# Fitting an antibody to the surface of ThiS

The antibody in this study covered a largely hydrophobic surface of the sulfur carrier protein ThiS from Actinomycetes, formed by β-strands, their adjoining loops and part of a helix. Polar side chains and backbone groups offered hydrogen bonds among the nonpolar patches. Every structure and every effect on binding described here was predicted by computation, not measured.

Target sequence: MSRMQLVVNAVTADVDDAATIADVVRDLAGIAEPRGVAVALNGAVVPKASWAETRPADGDTIDVLTAVQGG

Starting antibody Fv: VH: QVQLVQSGAEVKKPGSSVKVSCKASGYTFSNFPISWVRQAPGQGLEYLGIISPLLDRANYNEKFKGRVTITADKSTSTAYMELSSLRSEDTAVYYCARLSSLLSPGYNRVDVWGQGTMVTVSS VL: DVVMTQSPLSLPVTLGQPASISCRSSQSLLRSNGKNSLYWFQQRPGQSPRRLIYEGSNRASGVPDRFSGSGSGTDFTLKISRVEAEDVGVYYCMQDLKGTETFGQGTKLEIK

Predicted complex (target, then binder):
């Protein structure tokens, strides 16, 4: 299986090279029902509607943030 | 205000382990990675590893693979670094540091370092 | 993996004069978003490091404007336009392009 390396919240992860942003949120961040979740790919926000169709490339940087609850 | 407070200095014998804590306050702990860096007396900065509390996932400097374990406890907003099989050359000040997120409001890569924890390894 | 090389390693400077520190990386630090994964830290004697510059050229909050960063890709420079007594310390460049942090060897700035 072909793999790629991503940097997600500053941590390196090897994922399937066909992985989408939706896969990263579900599988790496462990978020099954993403409410109040923001994602950036290489510093640019990825709208939730686009997560399932957005495929990062090898070496891409992803930031995943959850909503600030009570502070 | 963002703050990282580390556990106190330790004196250890060779072959033992040390676990340094780093308690975070003033921000959403899970959203920001915590890195660990050490500095032996008179020497430069040396990276040990990093953890994303959100991902519950750590990366390590290959030099220390097998001896360093980095963990995070989201319920107490505390990161930990444990170094095992200690040697005299592990004598150093150990720092935790928070990396800012590119998605933070008012983005201005705030750098927050803990105060450092002196670990002395001697017989 | 990524090797960071600073020069000079020792930098004696007369008060009020400029200082320049070079940092070279073994790989380009330029991300696809146009930002460099390059940081400068200052460590005063007996203190924790503090960030001076992030992403190659942006001053961190509270850093005097006499500090500036420049460069892109593999070659970066930290400049201090007029050195003051409080600037004594060791300066480090650092990269975190692929999650692993690596530091330069440090440049010790001292007043001659």
């Amino acid at each position: 299986m072909s793999r790629m390396q991503l940097v997600v919240n500053a941590v390196t992860a090897d994922v399937d090279d066909a992985a989408t942003i939706a896969d990263v949120v579900r599988d790496l961040a462990g978020i099954a029902e993403p409410r109040g979740v923001a994602v950036a790919l290489n510093g640019a926000v990825v709208p939730k509607a686009s997560w399932a169709e957005t495929r990062p490339a090898d070496g891409d940087t992803i930031d995943v943030l959850t909503a600030v609850q009570g502070g | 205000q963002v703050q990282l407070v580390q556990s106190g200095a330790e004196v250890k014998k060779p072959g033992s382990s040390v676990k340094v804590s780093c308690k975070a306050s003033g921000y959403t702990f899970s959203n920001f990675p915590i890195s660990w860096v050490r500095q032996a007396p008179g020497q430069g900065l040396e990276y040990l590893g990093i953890i994303s509390p959100l991902l519950d996932r750590a990366n390590y400097n290959e030099k220390f693979k097998g001896r360093v374990t980095i963990t995070a406890d989201k319920s107490t907003s505390t990161a930990y670094m444990e170094l095992s099989s200690l040697r005299s050359e592990d004598t150093a000040v150990y720092y935790c540091a928070r990396l800012s997120s590119l998605l933070s409001p008012g983005y201005n890569r705030v750098d927050v370092w803990g105060q450092g924890t002196m670990v002395t390894v001697s017989s | 993996d990524v090797v960071m090389t600073q020069s000079p390693l020792s930098l004696p400077v007369t008060l009020g004069q400029p200082a320049s520190i070079s940092c070279r990386s073994s790989q380009s630090l330029l991300r696809s978003n146009g930002k460099n994964s390059l940081y400068w830290f200052q460590q005063r004697p007996g203190q924790s490091p503090r960030r001076l510059i992030y992403e190659g050229s942006n001053r961190a909050s509270g850093v005097p404007d006499r500090f500036s960063g420049s460069g892109s890709g593999t070659d970066f420079t930290l400049k201090i336009s007029r050195v003051e007594a409080e600037d004594v310390g060791v300066y480090y460049c650092m990269q975190d392009l692929k999650g692993t942090e690596t530091f330069g060897q440090g440049t010790k700035l001292e007043i001659k």

Residues were numbered sequentially along each chain, not by an antibody convention. At the start, heavy-chain loop CDR-H1 touched target Asn9, Ala10, Leu65 and Thr66, CDR-H2 lay around target Val11, and CDR-H3 covered the strands bearing target Ala40 and Asp63. Light-chain CDR-L1 reached target Asn42 and Thr61. Each candidate carried one edit and was compared with the reference, the best design up to that point.

## The CDR-H2 and CDR-H1 surface

The heavy-chain edit p.Leu55Asp ranked far lower than the starting reference. Leucine had rested against target Val8, Asn9 and Ala29, whereas the aspartate candidate could not be placed reliably on ThiS. Burying a carboxylate in this mostly nonpolar patch was probably costly.

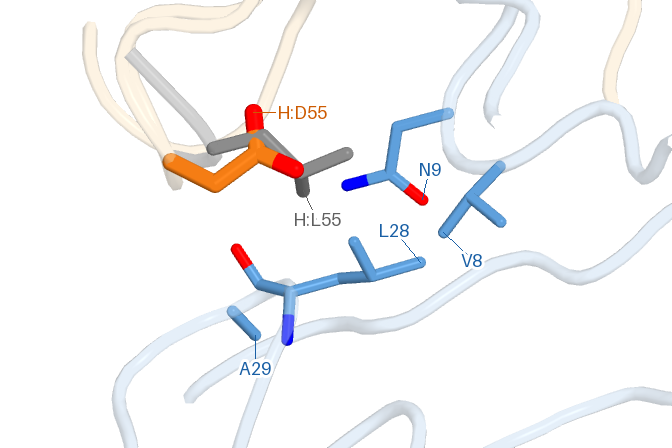
Heavy-chain p.Leu55Asp is laid onto the reference pose near target Val8, Asn9, Leu28 and Ala29, with the old side chain gray, the new one orange and target residues blue. Here and below, any dashes link polar atoms that lie close in one sampled model; the text counts only contacts that most of the models share.

With heavy-chain p.Ser52His, predicted binding was reduced. Serine had touched target Val11; histidine instead packed against and hydrogen-bonded to target Asn9. The pose shifted, and the losses included the bond from heavy-chain Asn59 to the target Thr12 backbone, suggesting that the ring made room for itself at its neighbours' expense.

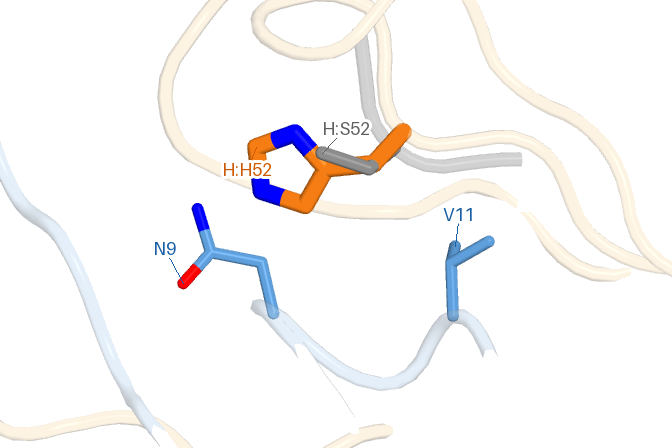
Heavy-chain p.Ser52His is shown with target Asn9 and Val11.

Heavy-chain p.Arg57Phe left predicted binding essentially unchanged. Arginine had lain against target Val11 and Ala13, while phenylalanine met target Ile31 and Pro34 in a different pose. The tie therefore did not show that a ring suited the original site, and arginine stayed.

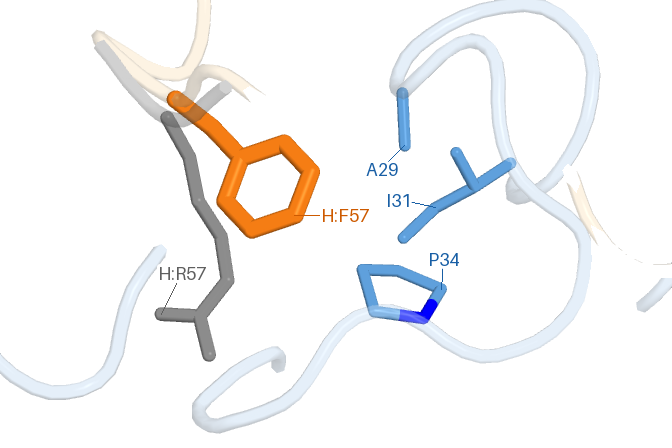
Heavy-chain p.Arg57Phe is shown near target Ala29, Ile31 and Pro34, with the reference laid onto the new pose.

The modelled interface deteriorated sharply with heavy-chain p.Leu54Ile. Leucine had contacted target Val64, but its isomer yielded no dependable pose. Since both are hydrophobic, shape was the likely cause: isoleucine branches closer to the backbone.

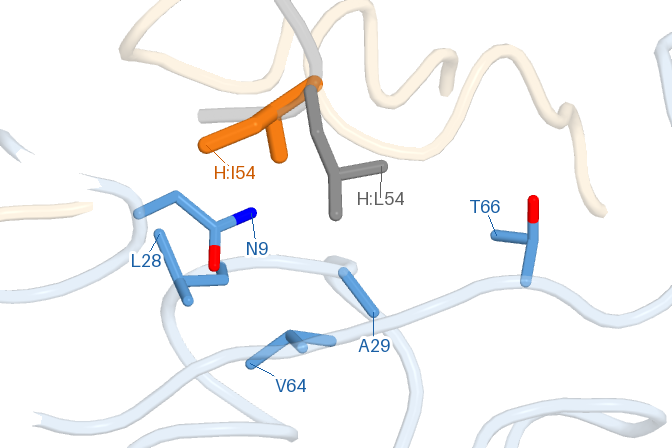
Heavy-chain p.Leu54Ile is shown among target Asn9, Leu28, Ala29, Val64 and Thr66.

In CDR-H1, heavy-chain p.Pro33Tyr ranked far lower. Proline had fitted against the target loop at Asn9 and Ala10, and with tyrosine the arrangement of the complex became uncertain. So close an approach may have left no room for an aromatic ring.

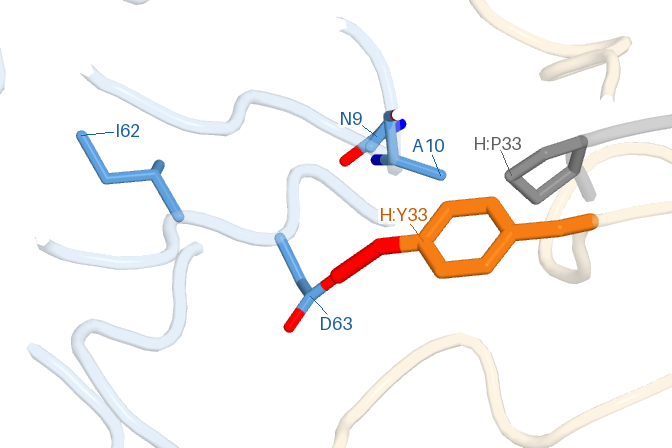
Heavy-chain p.Pro33Tyr is shown with target Asn9, Ala10, Ile62 and Asp63.

Heavy-chain p.Ser52Thr greatly reduced predicted binding. Where serine had sat against target Val11, the addition of just a methyl group left no trustworthy pose. The site appeared to tolerate branching near the backbone poorly.

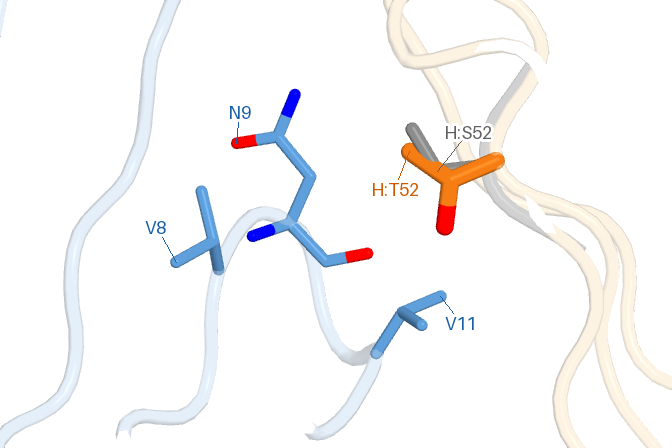
Heavy-chain p.Ser52Thr is laid onto the reference pose beside target Val8, Asn9 and Val11.

The candidate carrying heavy-chain p.Ser52Asn ranked lower. Asparagine kept the contact with target Val11 and hydrogen-bonded to the backbone of target Val8 and Asn9. Packing elsewhere was reshuffled: heavy-chain Leu55, for example, exchanged target Asn9 for Leu28, and heavy-chain Asn59 left target Val11. The new bonds apparently did not repay the cost of fitting a larger side chain, and the starting design remained the reference.

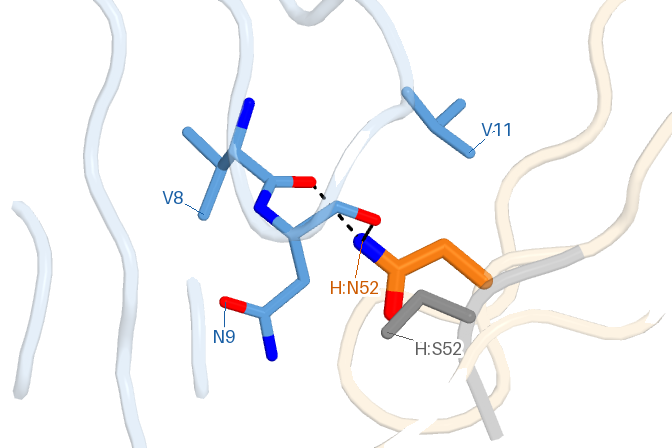
Heavy-chain p.Ser52Asn is shown with target Val8, Asn9 and Val11.

## Along the Asp63–Thr66 strand of ThiS and its neighbours

Heavy-chain p.Asn31Met improved predicted binding and was carried forward. Asparagine had packed against target Leu65 and hydrogen-bonded to the backbone and side chain of target Thr66; methionine simply leaned on Thr66. Elsewhere, heavy-chain Leu54, Leu102 and Leu103 gained target Ala29, Asn9 and Thr61, respectively, while heavy-chain Pro33 lost target Asn9 and heavy-chain Leu103 lost target Ala38 and Ala40. The benefit may have come from this wider resettling.

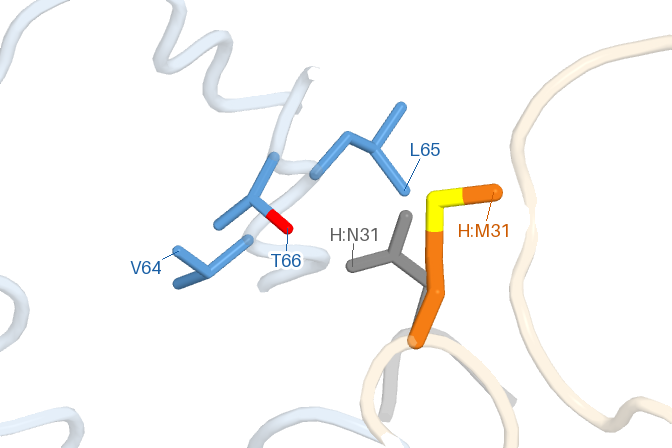
Heavy-chain p.Asn31Met is shown beside target Val64, Leu65 and Thr66.

In CDR-H3, heavy-chain p.Ser101Gly ranked higher and gave the new reference. Serine had by then only grazed target Ala10, and glycine made no lasting contact, so contacts did not explain the gain. Removing a poorly satisfied hydroxyl was one possible reason.

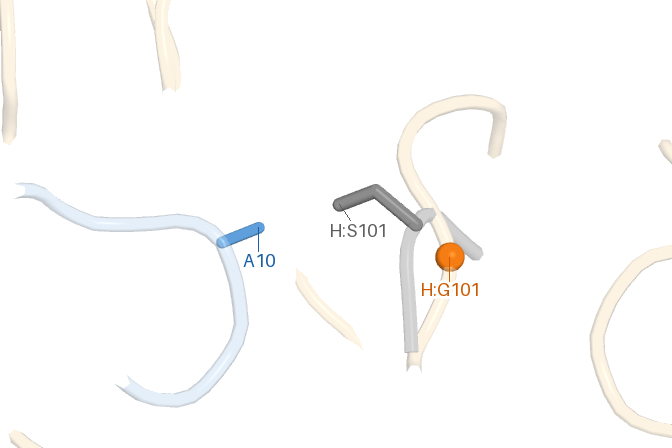
Heavy-chain p.Ser101Gly is shown near target Ala10.

Light-chain p.Ser32Tyr, in CDR-L1, made the modelled interface deteriorate severely. Tyrosine packed against target Asn42, which serine had merely brushed. Heavy-chain Leu103 gained target Gly43, and heavy-chain Leu54 lost target Thr66. These modest changes did not account for so large a fall.

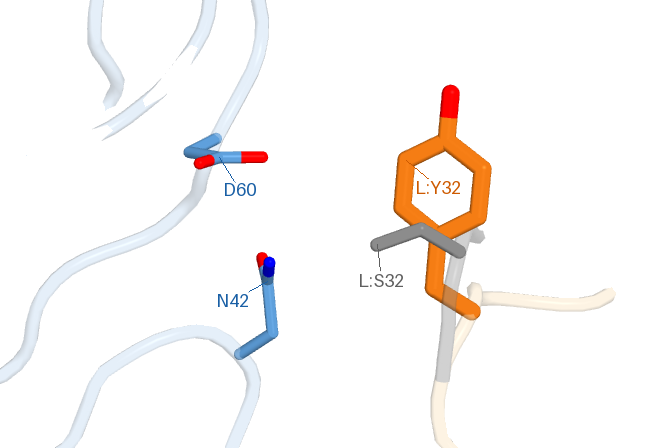
Light-chain p.Ser32Tyr is shown with target Asn42 and Asp60.

The modelled interface improved with heavy-chain p.Ser104Met. Serine had hydrogen-bonded to target Asp63 through both its backbone and its hydroxyl. Methionine preserved the backbone bond and extended from CDR-H3 over target Ala40, Val45 and Leu65. Covering this nonpolar patch with a flexible hydrophobic side chain plausibly outweighed the lost hydroxyl bond. Heavy-chain Met104 joined Met31 and Gly101 in the reference.

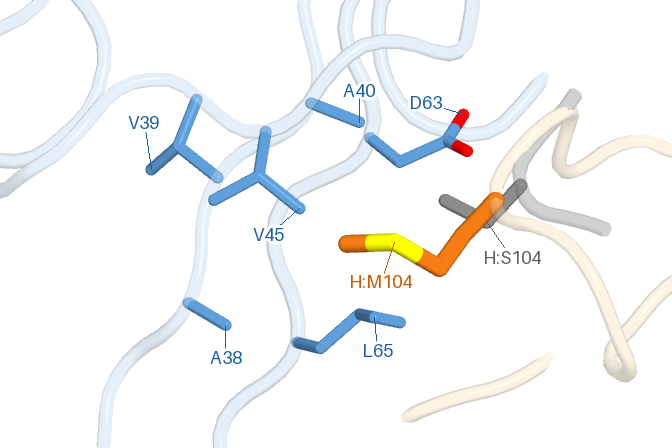
Heavy-chain p.Ser104Met is shown among target Ala38, Val39, Ala40, Val45, Asp63 and Leu65.

## CDR-L3 and the edge of CDR-H1

Light-chain p.Gly99Phe ranked far lower. Glycine had made only glancing contact with target Val7 and Ala10, whereas phenylalanine met target Arg35 in another pose. The original arrangement may have needed the space or backbone freedom that glycine provides.

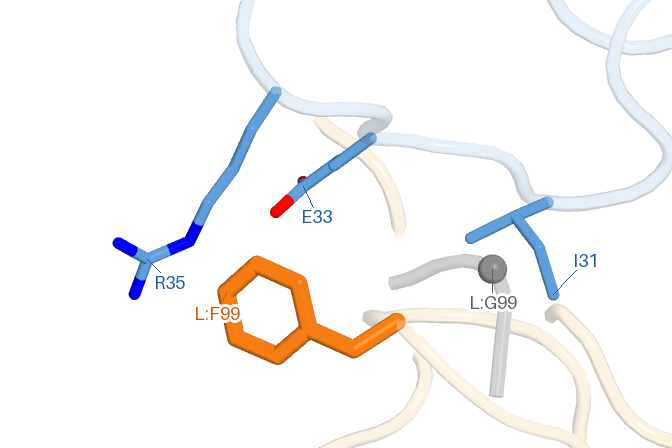
Light-chain p.Gly99Phe is shown near target Ile31, Glu33 and Arg35, with the reference laid onto the new pose.

After heavy-chain p.Gly26Ser, predicted binding was about the same. Neither residue engaged ThiS consistently, as expected of a position outside the interface, and the edit was not kept.

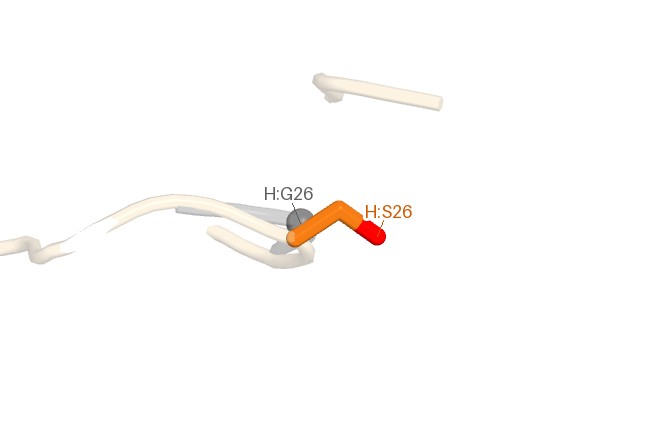
Heavy-chain p.Gly26Ser is shown with no target residue close enough to draw.

## Across the heavy-chain loops

Heavy-chain p.Met31Asn, which restored the starting residue, ranked higher and became the reference. Methionine had by now settled against target Leu65. Asparagine kept that contact and recovered its hydrogen bonds to target Thr66, while heavy-chain Met104 gained target Ala38 and Val39. The opposite edit had been favored before heavy-chain Gly101 and Met104 were present, so the preference here seemed to depend on CDR-H3.

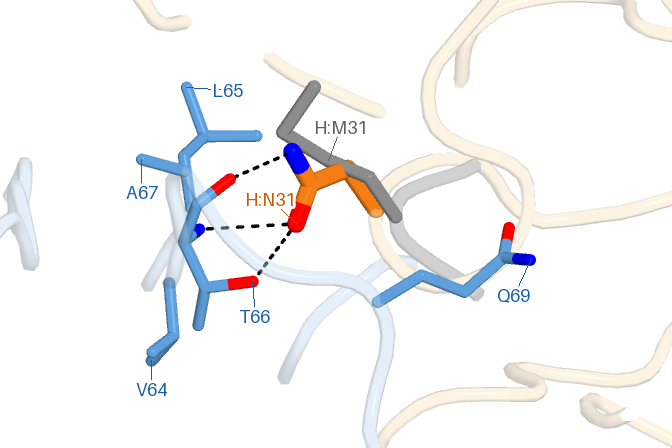
Heavy-chain p.Met31Asn is shown with target Val64, Leu65, Thr66, Ala67 and Gln69.

Predicted binding was strongly reduced by heavy-chain p.Pro33Leu. Leucine touched target Asn9 in addition to Ala10, proline's partner, but heavy-chain Ser52, Leu54 and Leu55 lost target Val11, Ala29 and Leu28, respectively. As with tyrosine, extra bulk or the loss of proline's rigidity probably disturbed the surrounding fit.

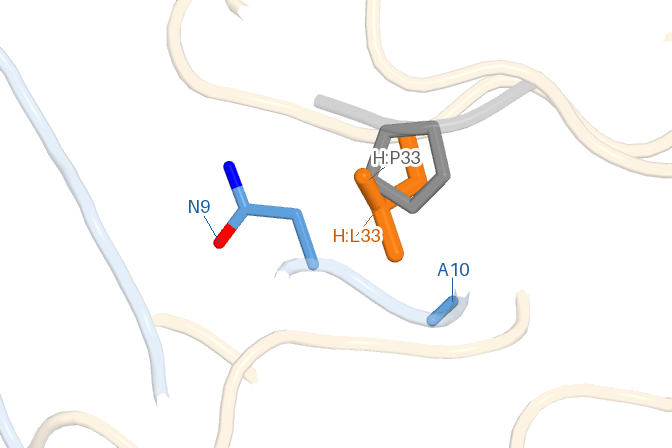
Heavy-chain p.Pro33Leu is shown beside target Asn9 and Ala10.

Heavy-chain p.Asn31Asp ranked about level with the reference. Aspartate retained asparagine's contacts with target Leu65 and Thr66 and added a bond to the target Ala67 backbone. Heavy-chain Thr28 also reached that alanine, while heavy-chain Leu55 lost target Asn9. The similarly shaped amide and carboxylate seemed to serve equally well, and asparagine was retained.

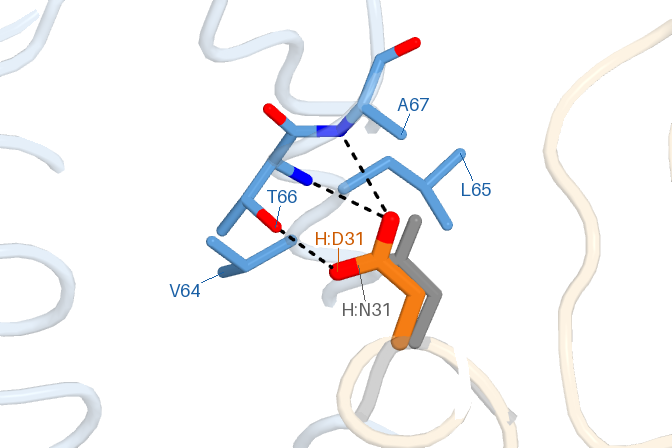
Heavy-chain p.Asn31Asp is shown with target Val64, Leu65, Thr66 and Ala67.

With heavy-chain p.Gly101Leu, predicted binding was effectively unchanged. Glycine had skimmed target Ala10 and Asp63, and leucine only skimmed Ala10, although heavy-chain Pro105 gained target Val45. Glycine stayed, but the tolerance of leucine argued against small size as the reason for its earlier advantage over serine.

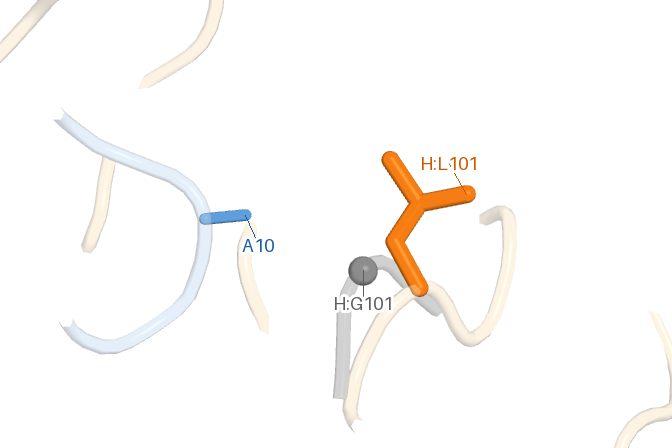
Heavy-chain p.Gly101Leu is shown near target Ala10.

The candidate with heavy-chain p.Ser52Gln ranked far lower. Serine's contact with target Val11 gave way to a hydrogen bond to the target Arg55 backbone. In the shifted pose, heavy-chain Leu55 and Asn59 lost target Asn9 and Val11, respectively, and light-chain Asn33 lost its bond to the target Asn42 backbone. Crowding again seemed likely, although the penalties at this position did not simply follow size.

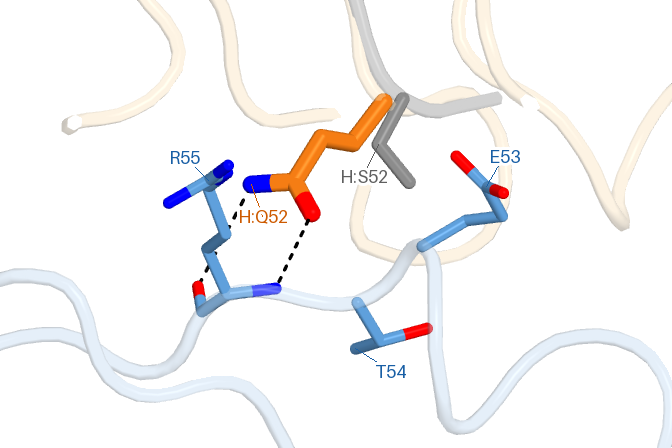
Heavy-chain p.Ser52Gln is shown near target Glu53, Thr54 and Arg55, with the reference laid onto the new pose.

## The whole interface

The best design was the reference established by heavy-chain p.Met31Asn. It differed from the start only by heavy-chain p.Ser101Gly and p.Ser104Met, yet ranked far higher, and its interface was predicted with confidence.

Final antibody Fv: VH: QVQLVQSGAEVKKPGSSVKVSCKASGYTFSNFPISWVRQAPGQGLEYLGIISPLLDRANYNEKFKGRVTITADKSTSTAYMELSSLRSEDTAVYYCARLSGLLMPGYNRVDVWGQGTMVTVSS VL: DVVMTQSPLSLPVTLGQPASISCRSSQSLLRSNGKNSLYWFQQRPGQSPRRLIYEGSNRASGVPDRFSGSGSGTDFTLKISRVEAEDVGVYYCMQDLKGTETFGQGTKLEIK

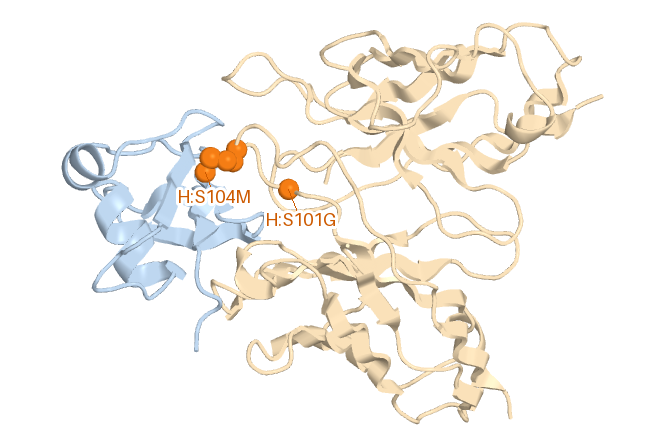
The final complex is shown with ThiS pale blue, the antibody pale orange and the side chains that differ from the start as orange spheres.

The predictions favored hydrophobic cover on two patches of ThiS. Heavy-chain Leu54 and Leu55 occupied the patch around target Val8, Leu28, Ala29 and Val64. Heavy-chain Met104 spanned target Ala38 to Ala40 and Leu65, with heavy-chain Leu102, Leu103 and Tyr107 packing nearby.

Hydrogen bonds framed these patches. The CDR-H3 backbone engaged target Asp63, heavy-chain Asn59 engaged target Thr12, and light-chain Arg31 and Asn33 engaged target Thr61 and Asn42. With the final CDR-H3, heavy-chain position 31 was best served by a short polar partner for target Thr66, either asparagine or aspartate, while heavy-chain position 101 accepted glycine or leucine.

Near target Asn9 to Val11, the predictions favored compact residues: heavy-chain Pro33 and Ser52, and light-chain Gly99. They argued against enlarging any of these, and against isoleucine at heavy-chain position 54, aspartate at heavy-chain position 55 and tyrosine at light-chain position 32. An added contact was no assurance of better predicted binding, particularly when it unsettled the neighbouring loops.